The target was a PRD domain-containing protein from Bacillota: MDQNIKIIYEITQIIQEIANVVKYHYKIVFDEDSVYYHRFITHLKYFAERIVSNNLHENNEDDLLNVIKVKYKNAYKCIEKLDEFIHKKYNYDLTDEEKLYLTIHVERVVSKSIKSDINPNN

The starting design was a 63-residue minibinder: MNFDKEHPQIKSMYDKALKKLGNPDKAVDIINEVMDDLDENLLDYSPENFDKAADYFIAEELQ

The site was mostly helical. On the target, Leu64, Val67, Ile68, Tyr101 and Ile104 offered hydrophobic surface, while Arg39, Lys71, Arg108 and Lys112 supplied positive charge. The binder's first helix lay against the target's Glu97, Tyr101 and Leu64. Its second ran from the target's Val67 past Arg108 to Tyr36, and the following loop reached Arg39.

Nothing was measured in a lab: every structure and outcome here was computed. Each design was compared with its parent, the best design up to that point.

The first design put valine in place of Ile10, alanine in place of Val28 and asparagine in place of Asp39. On the target, Ile10 had touched Tyr101, Val28 had nestled among Val67, Ile68, Lys71 and Tyr72, and Asp39 had formed salt bridges with Arg39 and Arg108. Computationally, this binder bound less well than the parent. Val10 kept its contact, but Ala28 reached only Lys71, and neutral Asn39 managed a hydrogen bond to Arg39 without the salt bridges. Lost packing and lost charge could both have contributed.

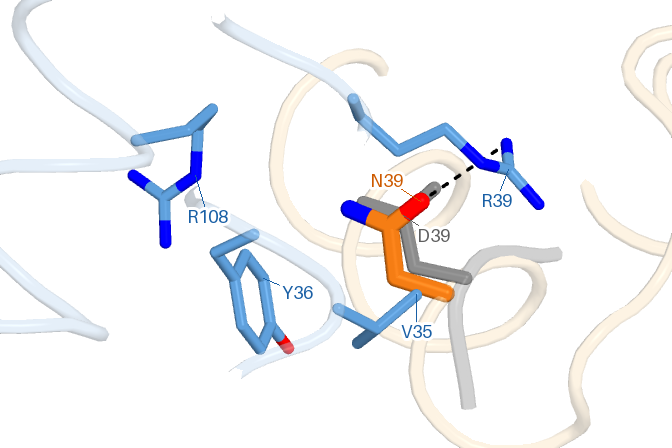
Asparagine (orange) in place of the binder's Asp39 (gray), with the target's Val35, Tyr36, Arg39 and Arg108 in blue. Each close-up shows one of several predicted models, with close polar atoms joined by dashes; some don't hold up in repeat predictions, and the text doesn't count them.

Next came aspartate in place of His7, which rested on the target's Glu97, and tyrosine in place of Lys11, which grazed its Leu64. The predicted takeaway was that binding deteriorated. Asp7 paired with the target's Arg50 but also sat near Glu97, where like charges may have repelled. Tyr11 only brushed the target's Tyr101.

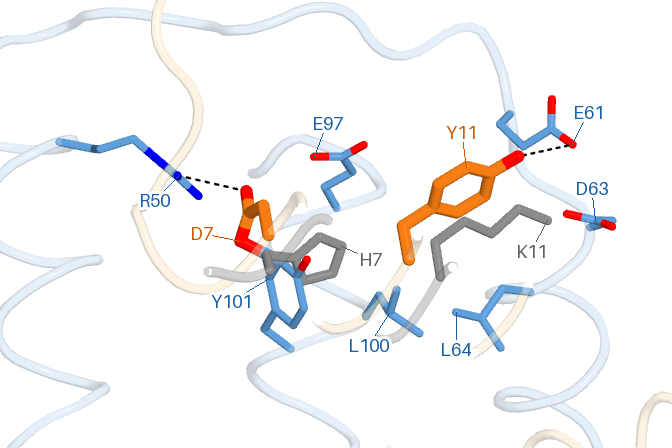
Aspartate and tyrosine in place of His7 and Lys11, with the target's Arg50, Leu64, Glu97 and Tyr101.

The binder's Asp36 formed salt bridges with the target's Arg108 and Lys112, and its Glu40 hydrogen-bonded to Tyr36. With isoleucine in place of Asp36 and leucine in place of Glu40, the model reckoned the variant a far weaker binder. Both new side chains packed against the target, but the polar links vanished, as did hydrogen bonds from the binder's Asn32 and Met35 to Arg108. Hydrocarbon was probably a poor substitute for acid beside these positive charges.

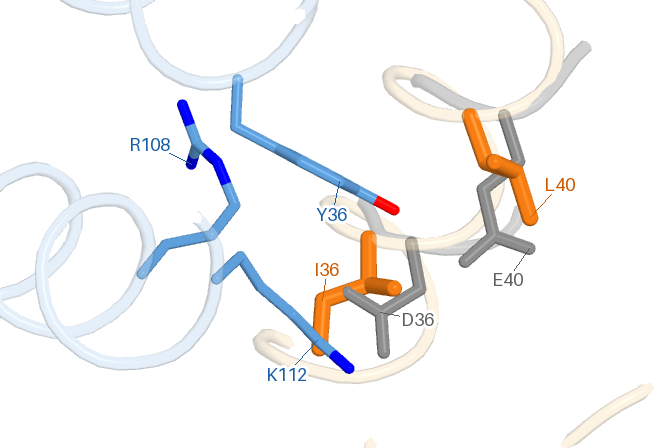
Isoleucine and leucine in place of Asp36 and Glu40, with the target's Tyr36, Arg108 and Lys112.

Another design had methionine in place of Asp4, which had no steady partner, and glutamine in place of Asp25, which skimmed the target's Lys71. In the model, this appeared to impair binding. Met4 just reached the target's Arg50, and Gln25 its Val67 and Lys71. Such faint contacts explained little, though removing acids near basic residues may have mattered.

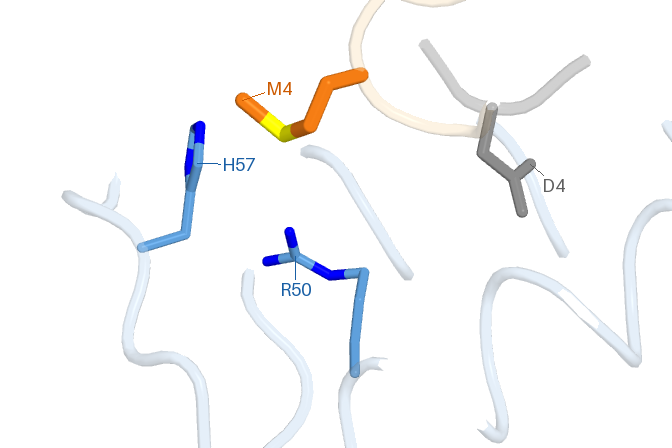
Methionine in place of Asp4, old binder overlaid on the new pose, with the target's Arg50 and His57.

Leucine in place of Phe3 came with serine in place of Tyr14. Phe3 had lightly touched the target's Tyr101, and Tyr14 had leaned on its Leu64. The computed verdict was a badly impaired binder. The pose shifted, with Leu3 on the target's Thr42 and Ser14 hardly reaching Leu64. Losing both rings may have unseated the first helix.

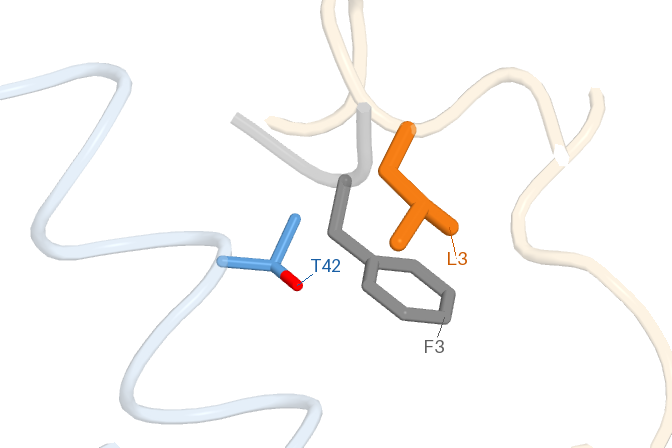
Leucine in place of Phe3, old binder overlaid on the new pose, with the target's Thr42.

Then came tyrosine in place of Phe3, at the fringe of the target's Tyr101, and methionine in place of Tyr45, which lay on its Arg39. The binder was expected to bind more loosely. Tyr3 settled against the target's Tyr46, Arg50, Glu98 and Tyr101, while Met45 nearly let go of Arg39. The extra packing was apparently not enough, though the cost could not be assigned to either mutation.

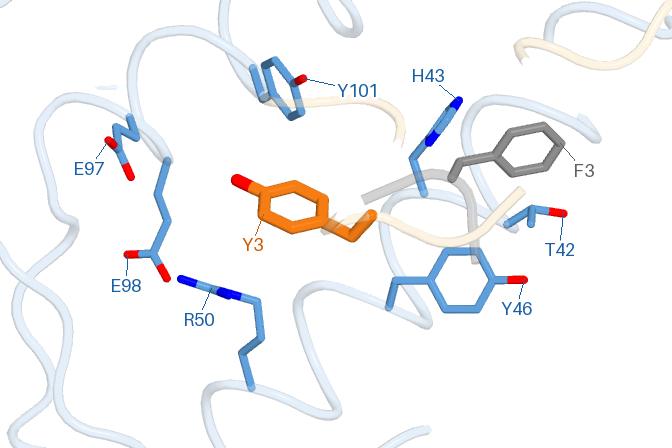
Tyrosine in place of Phe3, with the target's Tyr46, Arg50, Glu98 and Tyr101.

The next design used leucine in place of Tyr14, the partner of the target's Leu64, and histidine in place of Asn32, which hydrogen-bonded to its Tyr72 and Arg108. It compared very unfavorably with the parent in predicted binding. Leu14 still met Leu64, and His32 kept the Tyr72 bond while merely packing on the target's Glu107 and Arg108. The contacts did not account for so large a drop.

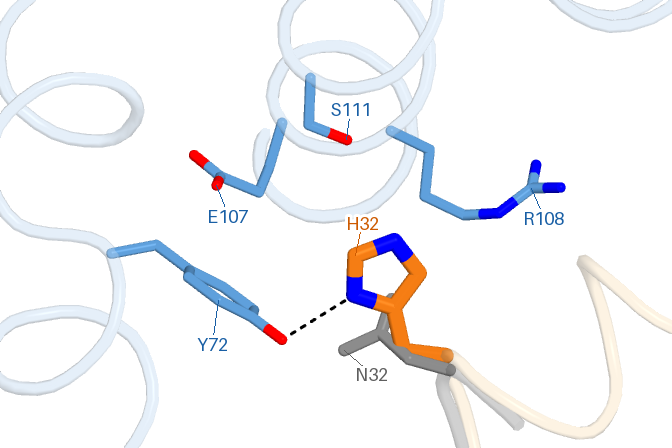
Histidine in place of Asn32, with the target's Tyr72, Glu107 and Arg108.

Alanine in place of Asp29 was paired with serine in place of Asp39. The former acid had bridged to the target's Lys71, the latter to its Arg39 and Arg108. Here, predicted binding deteriorated sharply. Ala29 had no steady contact, and Ser39 offered Arg39 only a hydrogen bond. The binder had probably lost electrostatic anchors at both ends of its second helix.

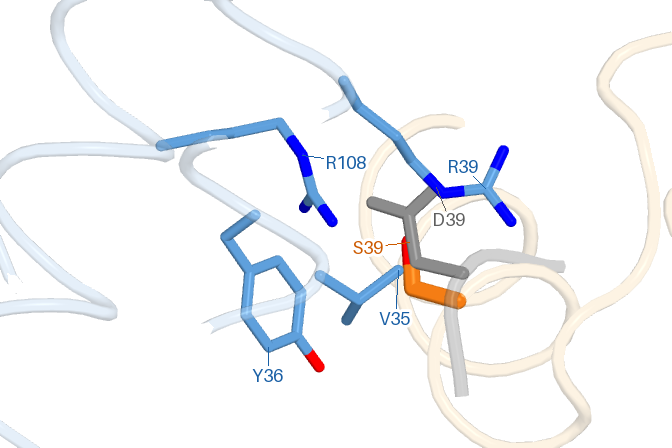
Serine in place of Asp39, with the target's Tyr36, Arg39 and Arg108.

Serine in place of Asp39, partner of those two target arginines, was also tried with lysine in place of Leu43, whose backbone bonded to the target's Arg39. By the model's reckoning, this was a weaker binder. Lys43 preserved the backbone bond, while Ser39 again lacked the salt bridges. The smaller drop than in the previous design suggested that Asp29, retained here, was useful.

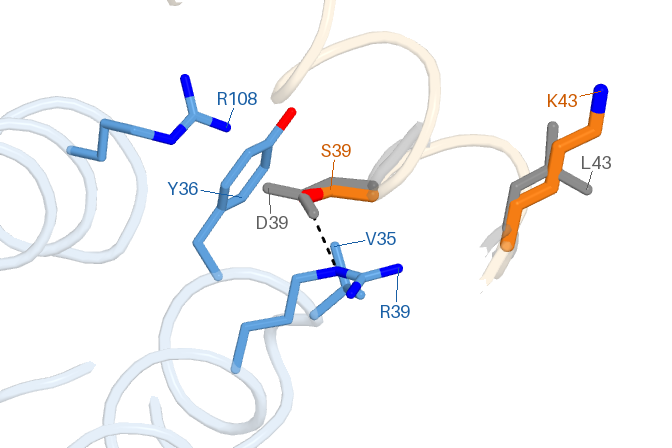
Serine and lysine in place of Asp39 and Leu43, with the target's Tyr36, Arg39 and Arg108.

Glycine in place of Tyr14 and alanine in place of Val28 altered the residues covering the target's Leu64, Val67, Ile68 and Tyr72. The pair appeared to impair modelled binding. Gly14 scarcely reached Leu64, and Ala28 touched only the target's Lys71. The hydrophobic patch was probably left poorly covered, and glycine also tends to destabilize helices.

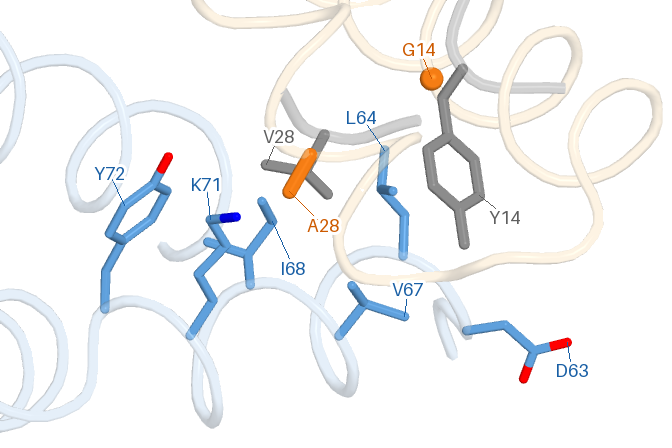
Glycine and alanine in place of Tyr14 and Val28, with the target's Leu64, Val67, Ile68, Lys71 and Tyr72.

Glutamate in place of Asp4 and alanine in place of Ser12 changed positions with no steady hold on the target. The computed verdict was an equivalent binder, and the parent stayed. The longer Glu4 formed a salt bridge with the target's Arg50, while Ala12 remained out of contact. An exposed ion pair may gain little over contact with water.

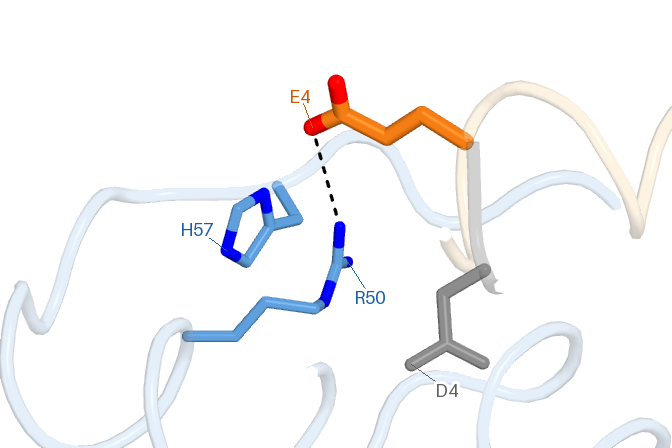
Glutamate in place of Asp4, old binder overlaid on the new pose, with the target's Arg50 and His57.

Next were phenylalanine in place of Ile10, which sat on the target's Tyr101, and glycine in place of Leu18, which had no lasting target contact. The binder was predicted to bind more loosely. Phe10 kept Tyr101 and added the target's Ile104, so the contacts did not explain the loss. Gly18 may have weakened the binder's own fold.

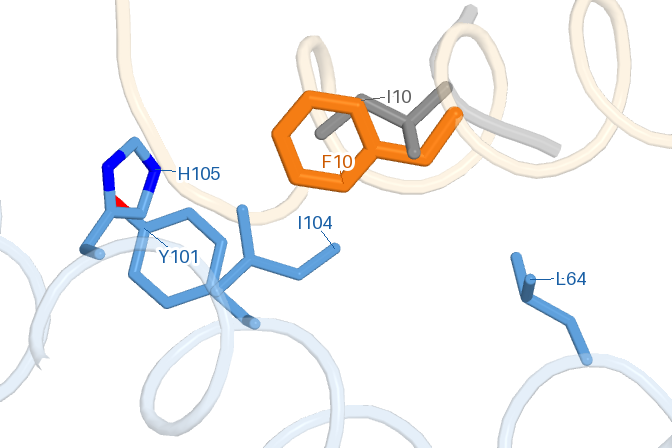
Phenylalanine in place of Ile10, with the target's Tyr101 and Ile104.

One design combined asparagine in place of Phe3, glutamate in place of Asp39 and glutamine in place of Tyr45. These positions had, respectively, brushed the target's Tyr101, bridged to its Arg39 and Arg108, and packed on Arg39. Computationally, it bound far less well than the parent. Glu39 and Gln45 kept their partners, but Asn3 lost touch, the pose shifted, and the binder's His7 and Met35 left the target's Glu97 and Ile104. As in the earlier shift, position 3 had lost its ring, hinting that it helped seat the binder.

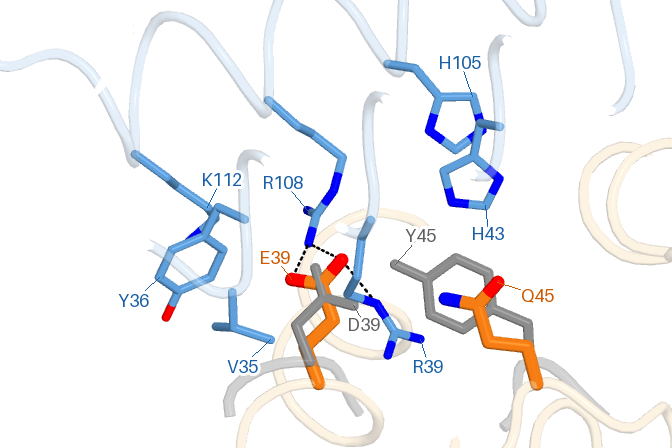
Glutamate and glutamine in place of Asp39 and Tyr45, with the target's Tyr36, Arg39, His43 and Arg108.

Methionine in place of Ile10, which touched the target's Tyr101, came with serine in place of Asp25, at the edge of its Lys71. The takeaway was that predicted binding held steady, and neither mutation was kept. Met10 reached the target's Ile104 as well as Tyr101, and Ser25 hydrogen-bonded to Lys71. Both positions seemed to have some latitude.

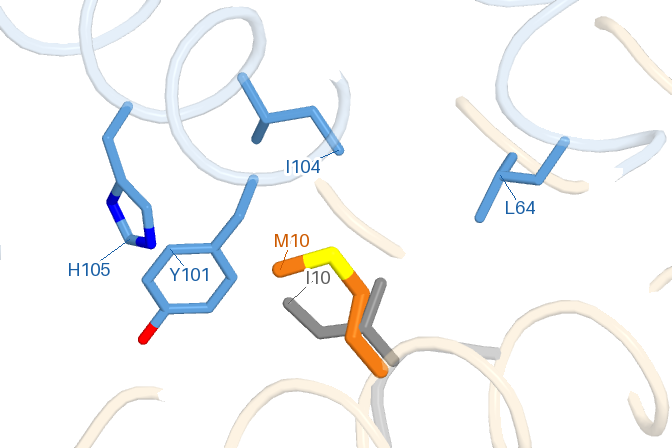
Methionine in place of Ile10, with the target's Tyr101 and Ile104.

Tyrosine in place of Lys11, which grazed the target's Leu64, returned alongside glutamate in place of Asp29, the salt-bridge partner of its Lys71. The model rated this a much weaker binder. Tyr11 packed against the target's Asp62, Leu64, Glu97 and Leu100, but Glu29 hardly met Lys71. That bridge may have needed aspartate's shorter reach, although Tyr11 had now appeared in two weaker designs.

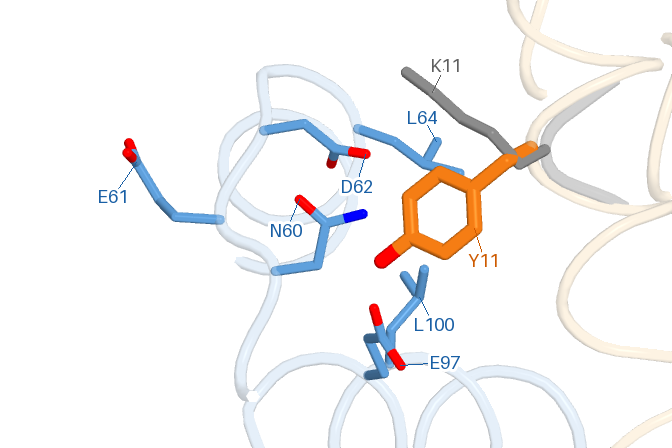
Tyrosine in place of Lys11, with the target's Asp62, Leu64, Glu97 and Leu100.

Then came methionine in place of Asn32 and tyrosine in place of Met35. Asn32 had hydrogen-bonded to the target's Tyr72 and Arg108, while Met35 had packed on its Ile104 and Arg108 and bonded to the latter through the backbone. The mutations appeared to improve predicted binding, and this design became the parent. Met32 lay against the target's Tyr72, Ile104, Glu107 and Arg108, and Tyr35 against His105 and Arg108. The broader packing probably outweighed the surrendered hydrogen bonds, though neither mutation was tested alone.

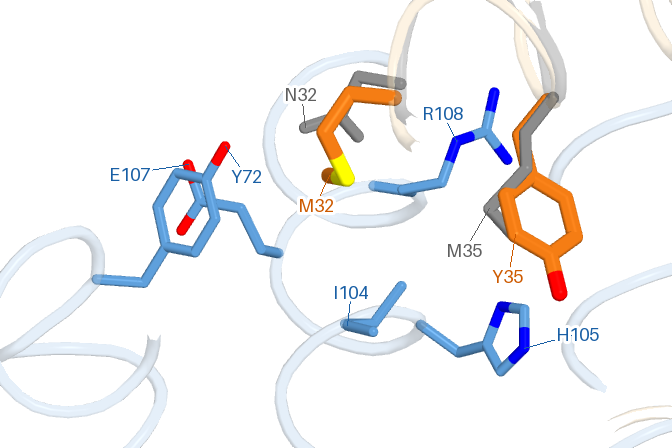
Methionine and tyrosine in place of Asn32 and Met35, with the target's Tyr72, Ile104, His105, Glu107 and Arg108.

The new parent received glutamine in place of Met1, leucine in place of Val28 and arginine in place of Asp39. On the target, Met1 had skimmed Tyr46, Val28 had filled the patch around Ile68, and Asp39 had paired with Arg39 and Arg108. The predicted verdict was a severely impaired binder. The model could not place it reliably, so its contacts were unknown. An arginine facing arginines would be expected to repel, and leucine may have crowded the patch.

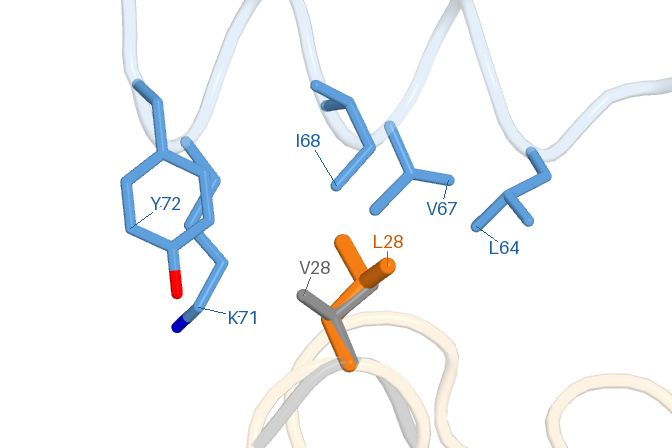
Leucine in place of Val28, variant overlaid on the parent's pose, with the target's Val67, Ile68, Lys71 and Tyr72.

Glutamate in place of Asp4 was next joined by glutamate in place of Tyr45. In this parent, Asp4 already bridged to the target's Arg50, and Tyr45 rested on its Arg39 and His43. The binder was expected to bind more tightly, and both mutations were carried forward. Glu4 kept the bridge, and Glu45 hydrogen-bonded to His43. An acid plausibly suited this basic corner. Glu4's earlier neutral showing pointed toward Glu45, but that had been on a different parent.

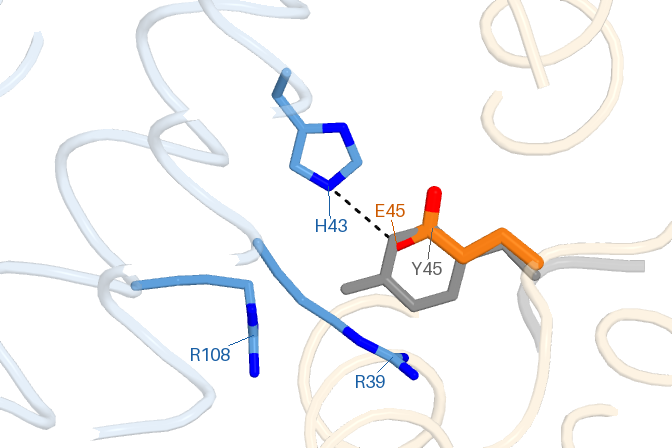
Glutamate in place of Tyr45, with the target's Arg39, His43 and Arg108.

Another design brought tyrosine in place of His7, arginine in place of Pro8 and glutamine in place of Lys11. His7 had touched the target's Glu97, Pro8 had no steady partner, and Lys11 now bridged to its Asp62. Computationally, it bound favorably compared with the parent, and all three mutations were kept. Tyr7 hydrogen-bonded to Asp62 and packed on the target's Glu97 and Leu100, while Gln11 only brushed Asp62 and Leu64. Arg8 made no steady contact. Tyrosine's longer reach may have helped, as may removing a proline from the helix.

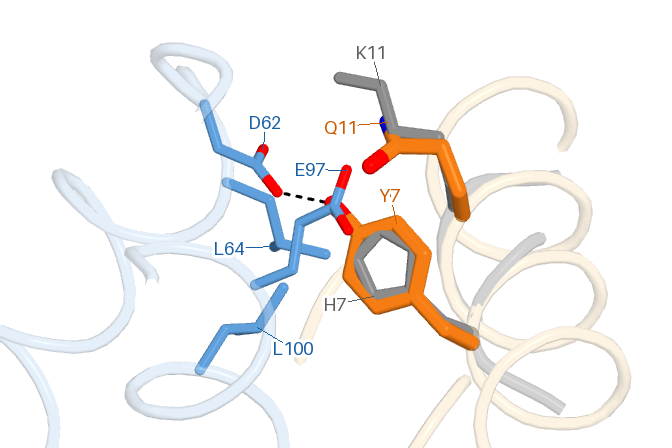
Tyrosine and glutamine in place of His7 and Lys11, with the target's Asp62, Leu64, Glu97 and Leu100.

That design was the best overall, with a confidently modelled interface and far better predicted binding than the start. It carried Glu4, Tyr7, Arg8, Gln11, Met32, Tyr35 and Glu45: MNFEKEYRQIQSMYDKALKKLGNPDKAVDIIMEVYDDLDENLLDESPENFDKAADYFIAEELQ

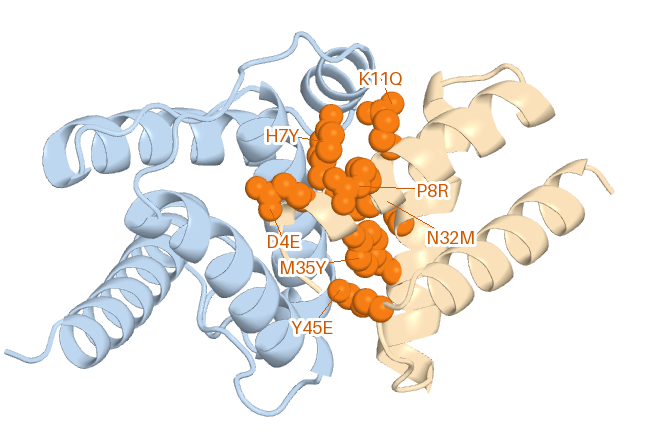
The final complex, target in pale blue and binder in pale orange, with side chains that differ from the start as orange spheres.

Since mutations always came in groups, the lessons for single positions were inferences. The predictions favored acids facing the target's basic residues: the binder's Asp29 at Lys71, Asp36 at Arg108 and Lys112, Asp39 at Arg39 and Arg108, and Glu45 at His43. They also favored well-fitted packing: Val28 in the patch around the target's Ile68, Tyr14 on Leu64, Met32 and Tyr35 around Arg108, Tyr7 by Leu100, Phe3 by Tyr101, and an isoleucine or methionine at position 10.

They argued against neutralizing or reversing the acids at binder positions 29, 36 and 39, shrinking positions 3, 14 or 28, placing tyrosine at 11 or an acid beside the target's Glu97, and putting glycine in the first helix. Added contacts were no guarantee of better predicted binding: the favored designs improved their fit while keeping the second helix's salt bridges intact.